The site posed a problem of mixed chemistry: it was built largely from loops, with nonpolar side chains and backbone groups lying among acidic and basic residues. A binder had to cover this uneven surface while accommodating both kinds of charge. The target was a putative tRNA (cytidine(34)-2'-O)-methyltransferase from Myxococcia, possibly one domain of it, and the binder was a 79-residue minibinder.

Target sequence: MTGQALRLVLVTPEIPANTGNVMRLCAATGVPLYLVEPLGFTLEHKELRRAAMDYRQGCHFTCHLTFEELERAHPEAGFWFFSARAEPSFFAQRVREGDFLVFGPEARGLGKRFLSVGRRQERAVRLPMPAGGRSLNLATAAGIAVYEALRQLGRLEGRGAGEGADHA

Starting binder: GEEESEEEEEEEEEEDPINKKLFKYYLKEVKAAEKAGDLELILKLYRILYFLADEMADEEMAYYAIKKWRKYKEELERQ

Predicted complex (target, then binder):
């Protein structure tokens, strides 16, 4: 259900513990995770395993050789490219059901190619930094973006609504 | 003599001259790592080459780097 509402992409992530924490986020929200290679670690890395543990089983994720493969597989979806170098605030945008939230690797962020695509589509956005220009930790930024998107899509109103029908 | 090489690279500044210098450097490093059979280093270096190529908008070199990265990743997994 949530997997059809919103999707999360990590492009070439480099710190295994951060990806493990994003896997926790995705397991908790039901948002599927898409990892675009090359990764900075193996999926068997001990720090990834420790950070993700039981949540990895609850996180649906896939790996993709290139971002373009992912785009071609989802031609009707919008892709939101998060970058500190983008000007529009994500909080001023309207997310549509099925959209992807796209984050780059920790140190570099999304490269110029992604920002160029995002700007042409008016989907290059930032999470505002009122105190200055440092970026947020990847898992923190992804969590903020995922929850804002889910709020807009009406998916944070209650977990028991559909499950409680059997007892009514 | 080595300073003259740096001046020639600056004449290419419009196409990310710093990234071109780094790409040449890491390409030499990955060739050495391939000779040594150091799979973990090879993976790290092809990832760096991928980023440099992508930053330069050189799609052919970026694709070359990611294909090599996946080849060596699969080789590492067979160990």
């Amino acid at each position: 259900m949530t997997g059809q509402a919103l999707r999360l992409v990590l492009v070439t992530p480099e710190i295994p513990a951060n990806t493990g924490n994003v896997m926790r986020l995705c397991a908790a929200t039901g948002v599927p995770l898409y990892l675009v290679e090359p990764l900075g670690f193996t999926l068997e890395h001990k720090e990834l395993r420790r950070a993700a543990m039981d949540y990895r089983q609850g996180c649906h994720f896939t790996c993709h050789l290139t971002f373009e493969e992912l785009e071609r597989a989802h031609p009707e979806a919008g892709f939101w490219f998060f970058s500190a170098r983008a000007e529009p605030s994500f909080f001023a945008q309207r997310v549509r059901e099925g959209d992807f939230l796209v984050f780059g690797p920790e140190a570099r962020g999304l490269g110029k190619r992604f920002l160029s695509v995002g700007r042409r589509q008016e989907r290059a956005v930032r999470l505002p930094m009122p105190a200055g220009g440092r970026s947020l930790n990847l898992a923190t930024a992804a969590g903020i973006a995922v929850y804002e998107a889910l709020r807009q899509l009406g998916r944070l109103e209650g977990r028991g609504a559909g499950e409680g029908a059997d007892h009514a | 003599g080595e300073e003259e090489s740096e001046e020639e690279e600056e004449e290419e500044e419009e196409e990310d001259p710093i990234n071109k210098k780094l790409f040449k450097y890491y390409l030499k490093e990955v060739k050495a790592a391939e000779k040594a059979g150091d799979l973990e280093l090879i993976l790290k270096l092809y990832r760096i080459l991928y980023f440099l190529a992508d930053e330069m908008a050189d799609e052919e070199m970026a694709y070359y780097a990611i294909k090599k990265w996946r080849k060596y990743k699969e080789e590492l997994e067979r160990q």

All structures and all shifts in binding were computed, and none was checked by measurement. The binder faced the target mainly with its third and fourth helices. Each trial altered the best design so far, called the reference, which at first was the starting binder.

Trial 1 was R47->H + F51->Y, both in helix 3. R47 had hydrogen-bonded to the backbone of target T12 and P38, formed a salt bridge with E14, and lain against these residues, L39 and G40. F51 had rested on target T12, P105 and R108. With these changes, the binder was predicted to bind less avidly. No reliable pose emerged. Histidine lacks arginine's reach and dependable charge, but the added hydroxyl at position 51 could also have interfered.

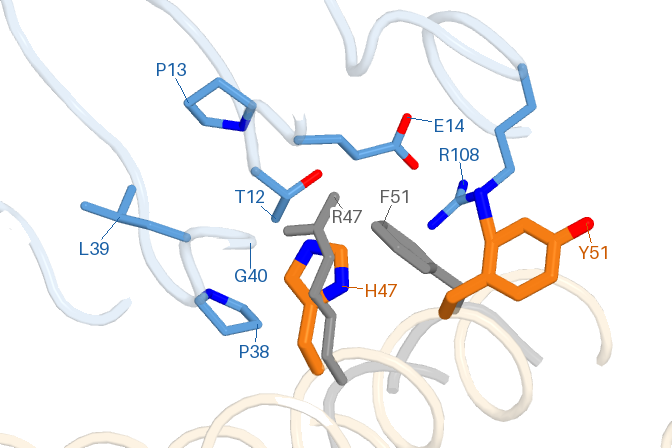
R47->H + F51->Y near target T12, E14, P38 and R108, with old side chains gray, new ones orange and target residues blue. The close-ups each come from a single predicted structure, whose polar contacts are dashed; some don't hold up in repeat predictions, and the text doesn't count them.

Trial 2 was E55->I + I66->M. E55 had only grazed target G111 and K112, while I66, in helix 4, had nestled against target E37, P38 and L65. Upon these changes, the complex was expected to form far less readily. The binder could not be placed with confidence. A long, flexible methionine may have fitted poorly where a branched residue had sat, though the two changes were not separated.

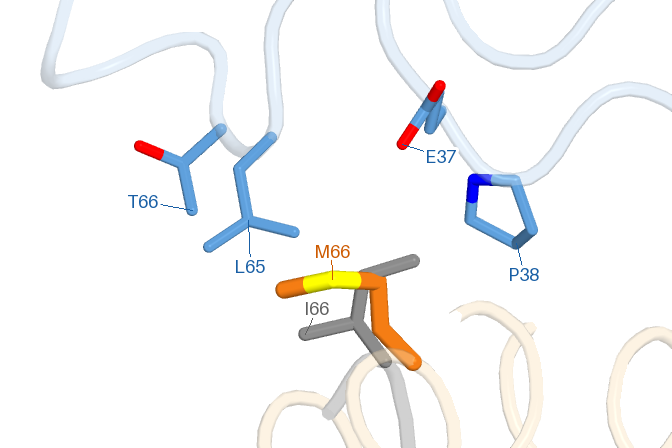
I66->M beside target E37, P38, L65 and T66.

Trial 3 was Y50->H + L76->G. Y50 had covered target P38 and hydrogen-bonded to R113, and L76 had brushed target T42. Following these changes, the target was predicted to be bound far worse than by the reference. The pose was uncertain. The smaller ring may have covered the proline less well, or glycine may have loosened helix 4.

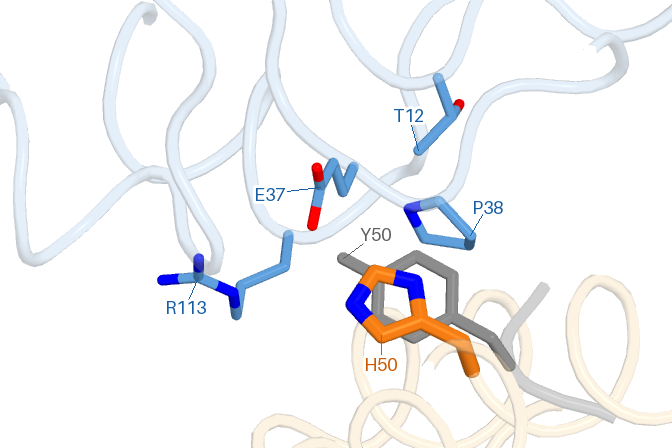
Y50->H with target T12, E37, P38 and R113.

Trial 4 was D54->N, at a helix 3 residue that had formed a salt bridge with target R113. With this change, the modelled binder bound less avidly. It settled into no dependable pose. Asparagine is nearly the size of aspartate but neutral, so the lost charge pairing was the likely cause.

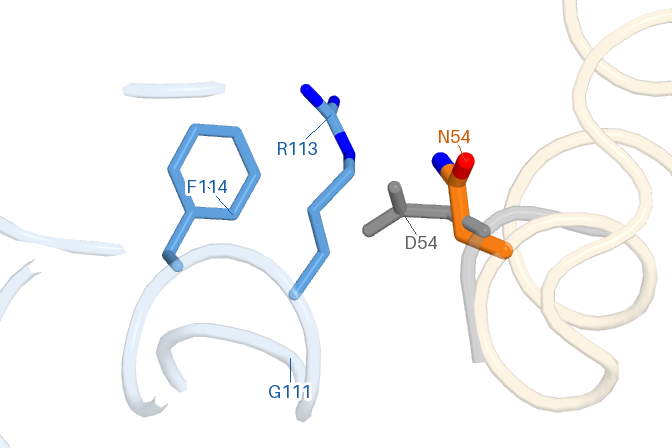
D54->N near target G111, R113 and F114.

Trial 5 was K73->Y, in helix 4, where the lysine had formed a salt bridge with target E37. Upon this change, the complex was predicted to form far more readily, and the variant became the reference. Y73 lay against target T42 and hydrogen-bonded to the backbone of L43, while binder Y63 gained contact with target L65. A rigid ring with a polar tip probably suited this loop by both covering it and engaging its main chain. Giving up the salt bridge may have cost little, since binder R70 also paired with target E37.

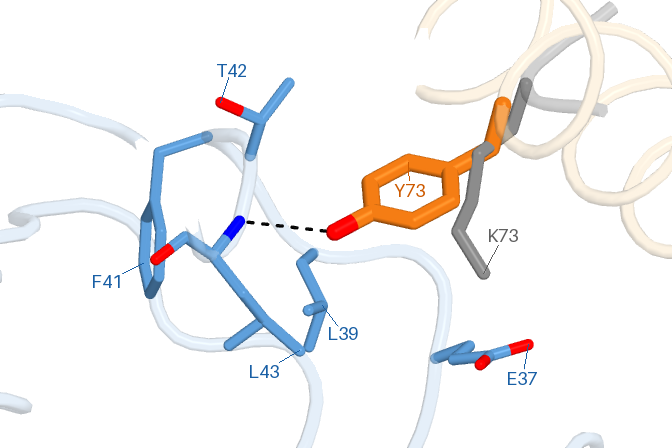
K73->Y among target E37, L39, F41, T42 and L43.

Trial 6 made D54->N in the binder carrying Y73, where D54 still paired with target R113. Following this change, the target was expected to be bound far worse than by the reference. N54 only skimmed target R113, and binder Y63 lost its contact with target L65. The same result in direction on both backgrounds suggested that the negative charge mattered here.

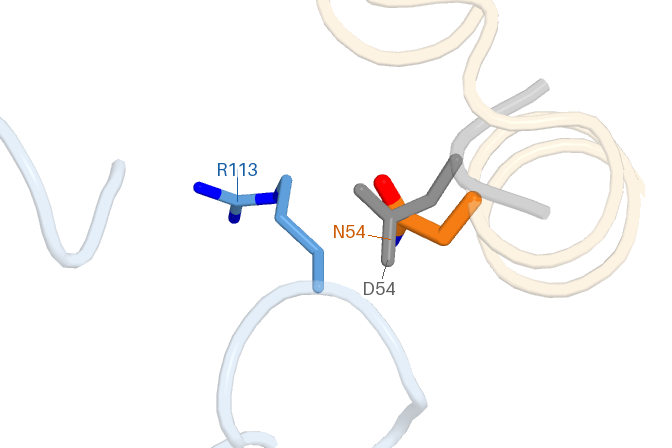
D54->N beside target R113.

Trial 7 was E6->P, in helix 1, at a residue with no lasting target contact. With this change, the binder was predicted to bind about as before, and the reference was retained. P6 likewise stayed clear of the target. Proline usually disrupts helices, but was perhaps tolerated this near the start of the chain and away from the interface.

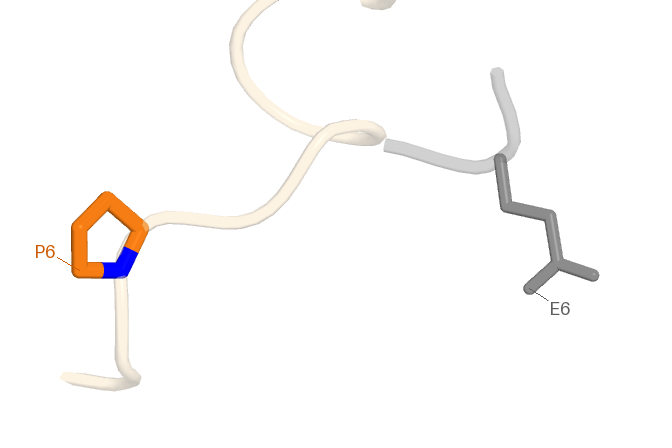
E6->P, with the old binder laid onto the new pose and no target residue close enough to draw.

Trial 8 was I66->W, at the residue seated against target E37, P38 and L65. Upon this change, the modelled complex formed far less readily. No trustworthy pose was found. The indole was probably too bulky, and the result, like that of the methionine variant, was consistent with a spot that had room only for a compact side chain.

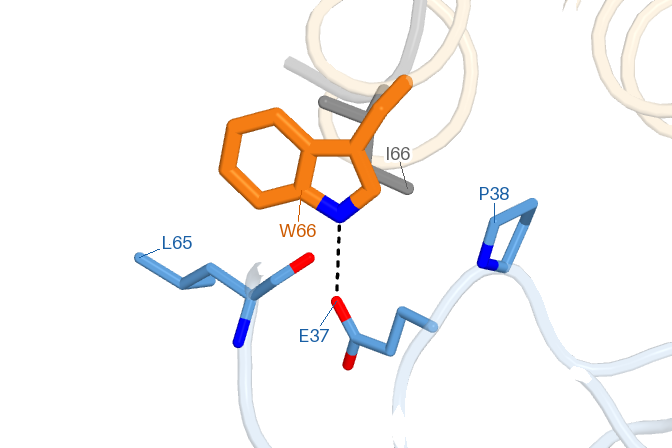
I66->W next to target E37, P38 and L65.

Trial 9 was W69->M, in helix 4, where the tryptophan had spread across target E37, P38 and L39. Following this change, the target was predicted to be bound far worse than by the reference. M69 reached only target P38. Binder R47 lost its packing against target T12, P38 and L39, though it gained some against E14. Binder Y50 picked up target T12, and binder Y73 added a hydrogen bond to the backbone of target G40. These gains evidently did not compensate, suggesting that the broad ring both covered the loop and helped position its neighbors.

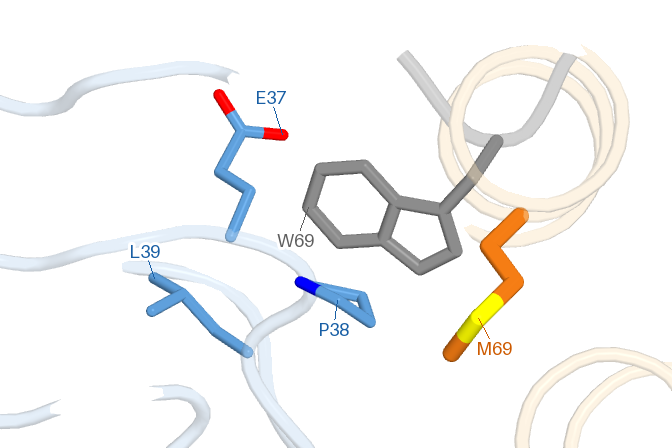
W69->M facing target E37, P38 and L39.

Trial 10 was R47->M + Y73->E. R47 had held target E14 and the backbone of T12 and P38, and Y73 had engaged target T42 and L43. With these changes, the binder was expected to bind far less avidly. Its placement was unresolved. Methionine cannot supply arginine's hydrogen bonds or charge, and glutamate replaced a ring with an acid near an already acidic loop. Either could have been responsible.

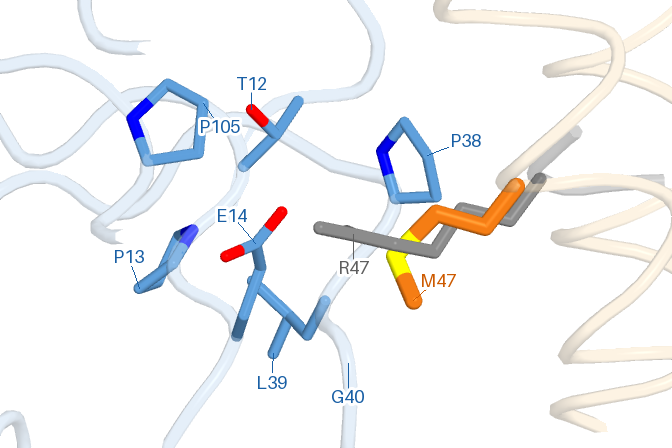
R47->M with target T12, E14, P38, L39 and G40.

Trial 11 was R47->H + Y50->S. R47 had linked the target loops bearing E14 and P38, and Y50 had lain on target P38. Upon these changes, the complex was predicted to form far less readily. The pose shifted. H47 kept the hydrogen bond to target P38 and contact with P38 and L39, but let go of T12, E14 and G40, while S50 still touched P38. Binder F51 traded target T12 for P105, and binder D54 gained a backbone hydrogen bond with target R113. Binder Y63 lost target L65, binder I66 lost target E37, and binder E59 came near the like-charged target E68. The two shorter side chains apparently could not hold the original arrangement.

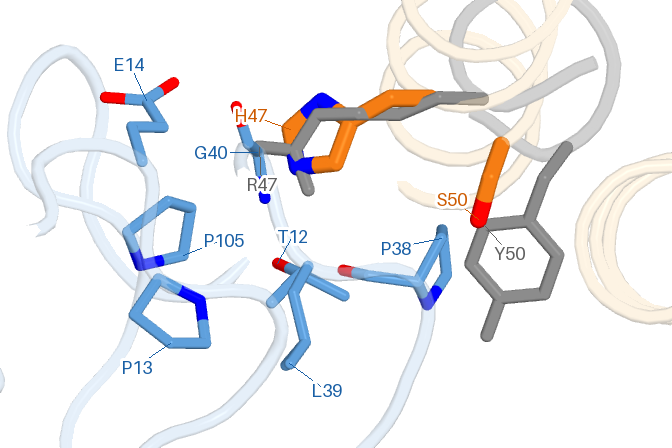
R47->H + Y50->S near target T12, E14, P38, L39 and G40.

Trial 12 was R47->K + E77->A. R47 had made its salt bridge and backbone hydrogen bonds, and E77 had sat near another acid, target E44. Following these changes, the target was expected to be bound far worse than by the reference. The model gave no convincing pose. Lysine keeps the charge but lacks the flat guanidinium that donates hydrogen bonds in several directions. That explanation fitted every replacement of R47, although each had come with a second change.

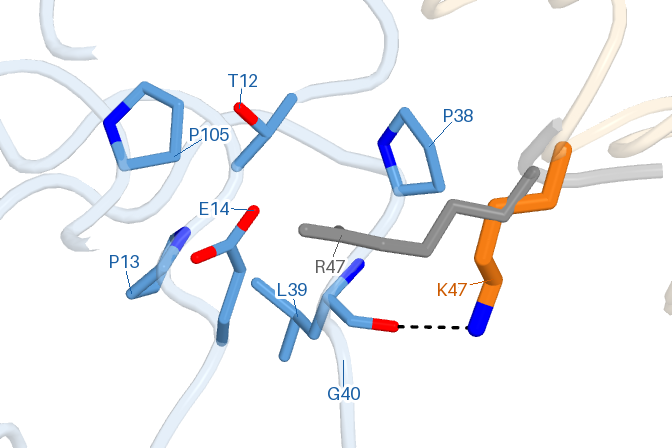
R47->K with target T12, P13, E14 and P38.

Trial 13 was F51->L + R70->E. F51 had rested on target T12 and R108, while R70 had paired with target E37 and leaned on L65. With these changes, the binder was predicted to bind far less avidly. Its position could not be established. Reversing the charge presumably turned attraction to target E37 into repulsion, and losing the ring at position 51 may have contributed.

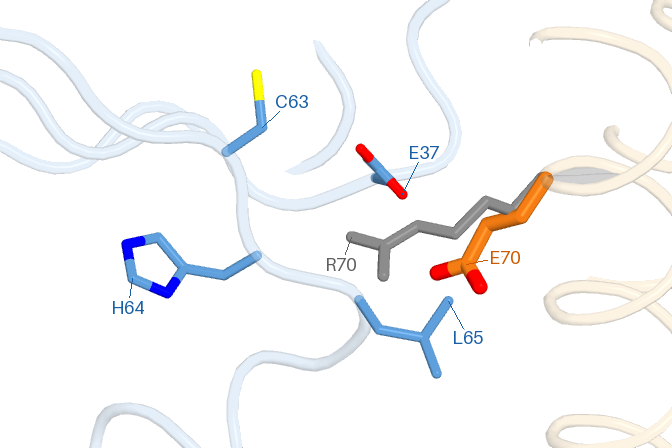
R70->E near target E37, C63, H64 and L65, with the variant laid onto the earlier design's pose.

Trial 14 was M61->Q, at a helix 4 residue that made no persistent contact with the target. Upon this change, the modelled complex formed about as readily, and the reference stood. Q61 made no such contact either, which probably explained why a more polar side chain mattered so little.

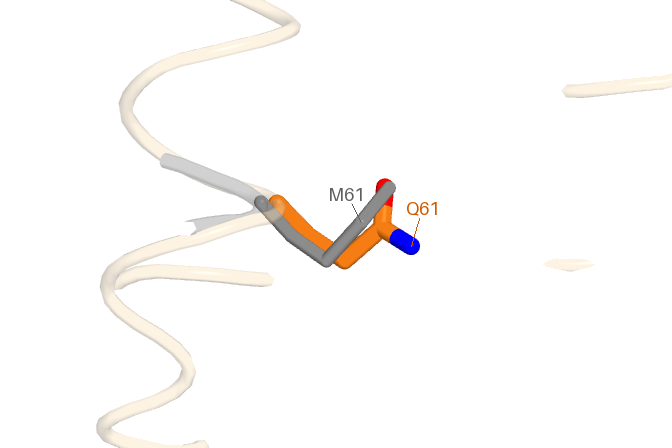
M61->Q, with no target residue near enough to draw.

Trial 15 was E77->N, at the glutamate lying close to target E44. Following this change, the target was predicted to be bound worse than by the reference. N77 made only glancing contact with target T42 and E44. Removing a like-charge pairing might have been expected to help, and the contacts did not explain the loss.

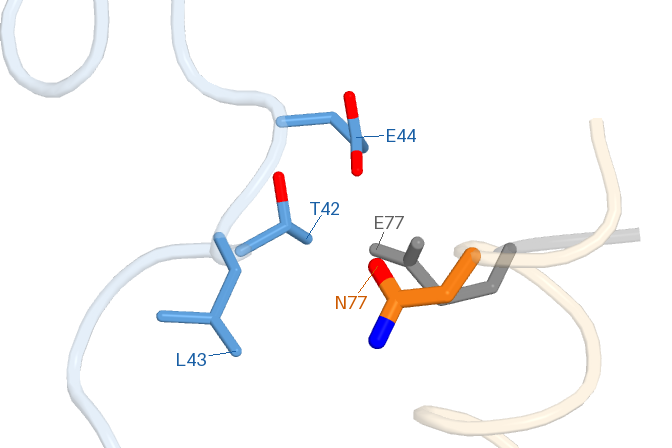
E77->N beside target T42, L43 and E44.

Trial 16 was A57->V + I66->V. A57, in the loop between helices 3 and 4, had made no regular target contact, and I66 had sat against target E37, P38 and L65. With these changes, the binder was predicted to bind more avidly, and both were carried into a new reference. V66 kept the same partners, and V57 lightly touched target K112. Binder Y50 gained contact with target T12, and binder Y63 with target T66. The smaller valine at 66 may have let the helices settle closer, in keeping with the poor showing of methionine and tryptophan, but neither change could be credited alone.

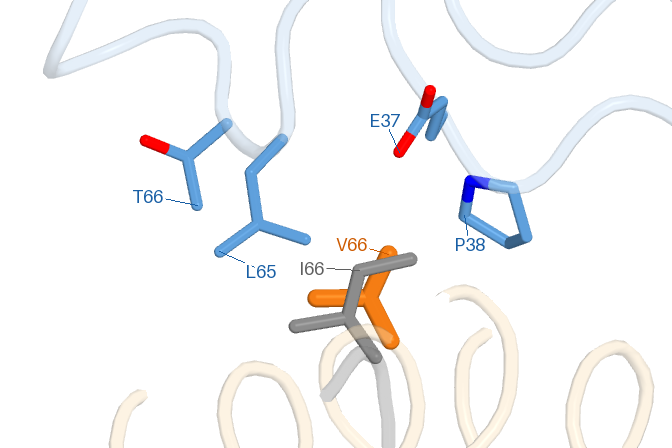
I66->V against target E37, P38, L65 and T66.

Trial 17 was I48->E + R78->A, neither residue having had a stable contact with the target. Upon these changes, the complex was expected to form about as readily, so neither was kept. E48 formed a salt bridge with target R108, while A78 stayed out of contact. Either the bridge added little or the second change offset it.

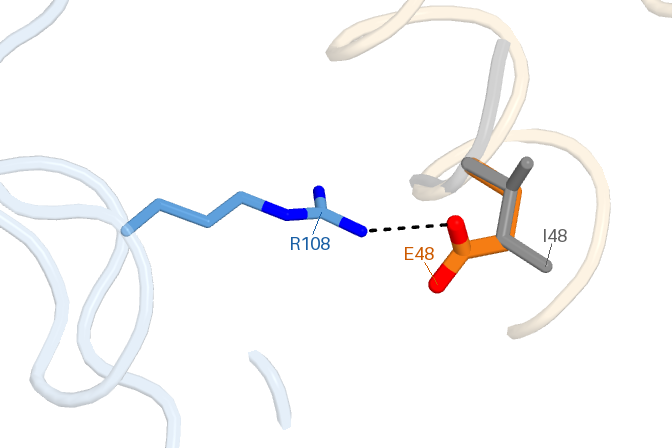
I48->E beside target R108.

Trial 18 was I48->E alone, again replacing a helix 3 isoleucine that had not held on to the target. Following this change, the target was predicted to be bound about as well as by the reference, which remained in place. The salt bridge with target R108 reappeared, so R78->A had probably not masked a gain. At the edge of an interface, such a pair may only repay the cost of displacing water from its charges.

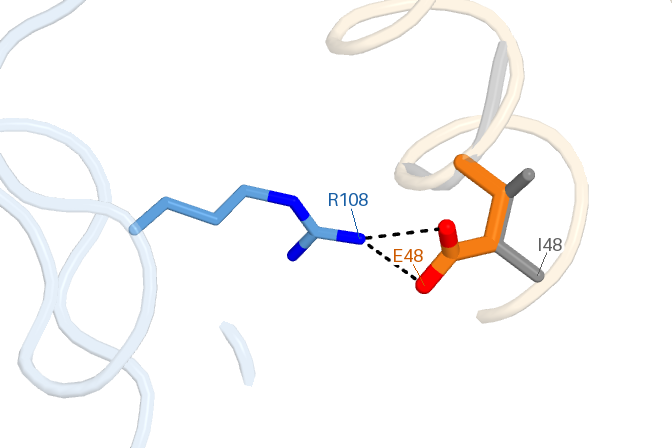
I48->E as a single change, with target R108.

The best design overall came from trial 16 and carried A57->V + I66->V + K73->Y. It was predicted to bind far better than the starting binder, with a confidently modelled interface.

Final binder: GEEESEEEEEEEEEEDPINKKLFKYYLKEVKAAEKAGDLELILKLYRILYFLADEMVDEEMAYYAVKKWRKYYEELERQ

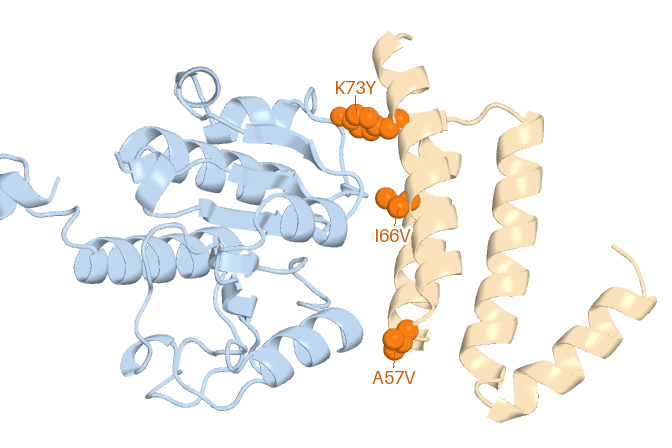
The whole final complex, with the target pale blue, the binder pale orange and the side chains that differ from the start as orange spheres.

Taken together, the predictions favored a binder that covered the target loop from E37 to L43 and met the charges on either side. Single changes gave the firmest guidance: tyrosine at binder position 73 for target T42 and the L43 backbone, a broad tryptophan at 69 over target E37, P38 and L39, and an acid at 54 facing target R113. Position 66 appeared to need a compact branched residue, valine or isoleucine. Paired changes suggested, less surely, keeping arginine at 47 for target E14 and the nearby backbone, aromatic rings at 50 and 51 around target T12, P38 and R108, and arginine at 70 for target E37.

The predictions argued against bulk at binder position 66, a slimmer side chain at 69, a neutral residue at 54 and, tentatively, any replacement of R47 or charge reversal at 70. Peripheral charge adjustments brought no predicted benefit, whether they added a salt bridge at 48 or removed an apparent repulsion at 77.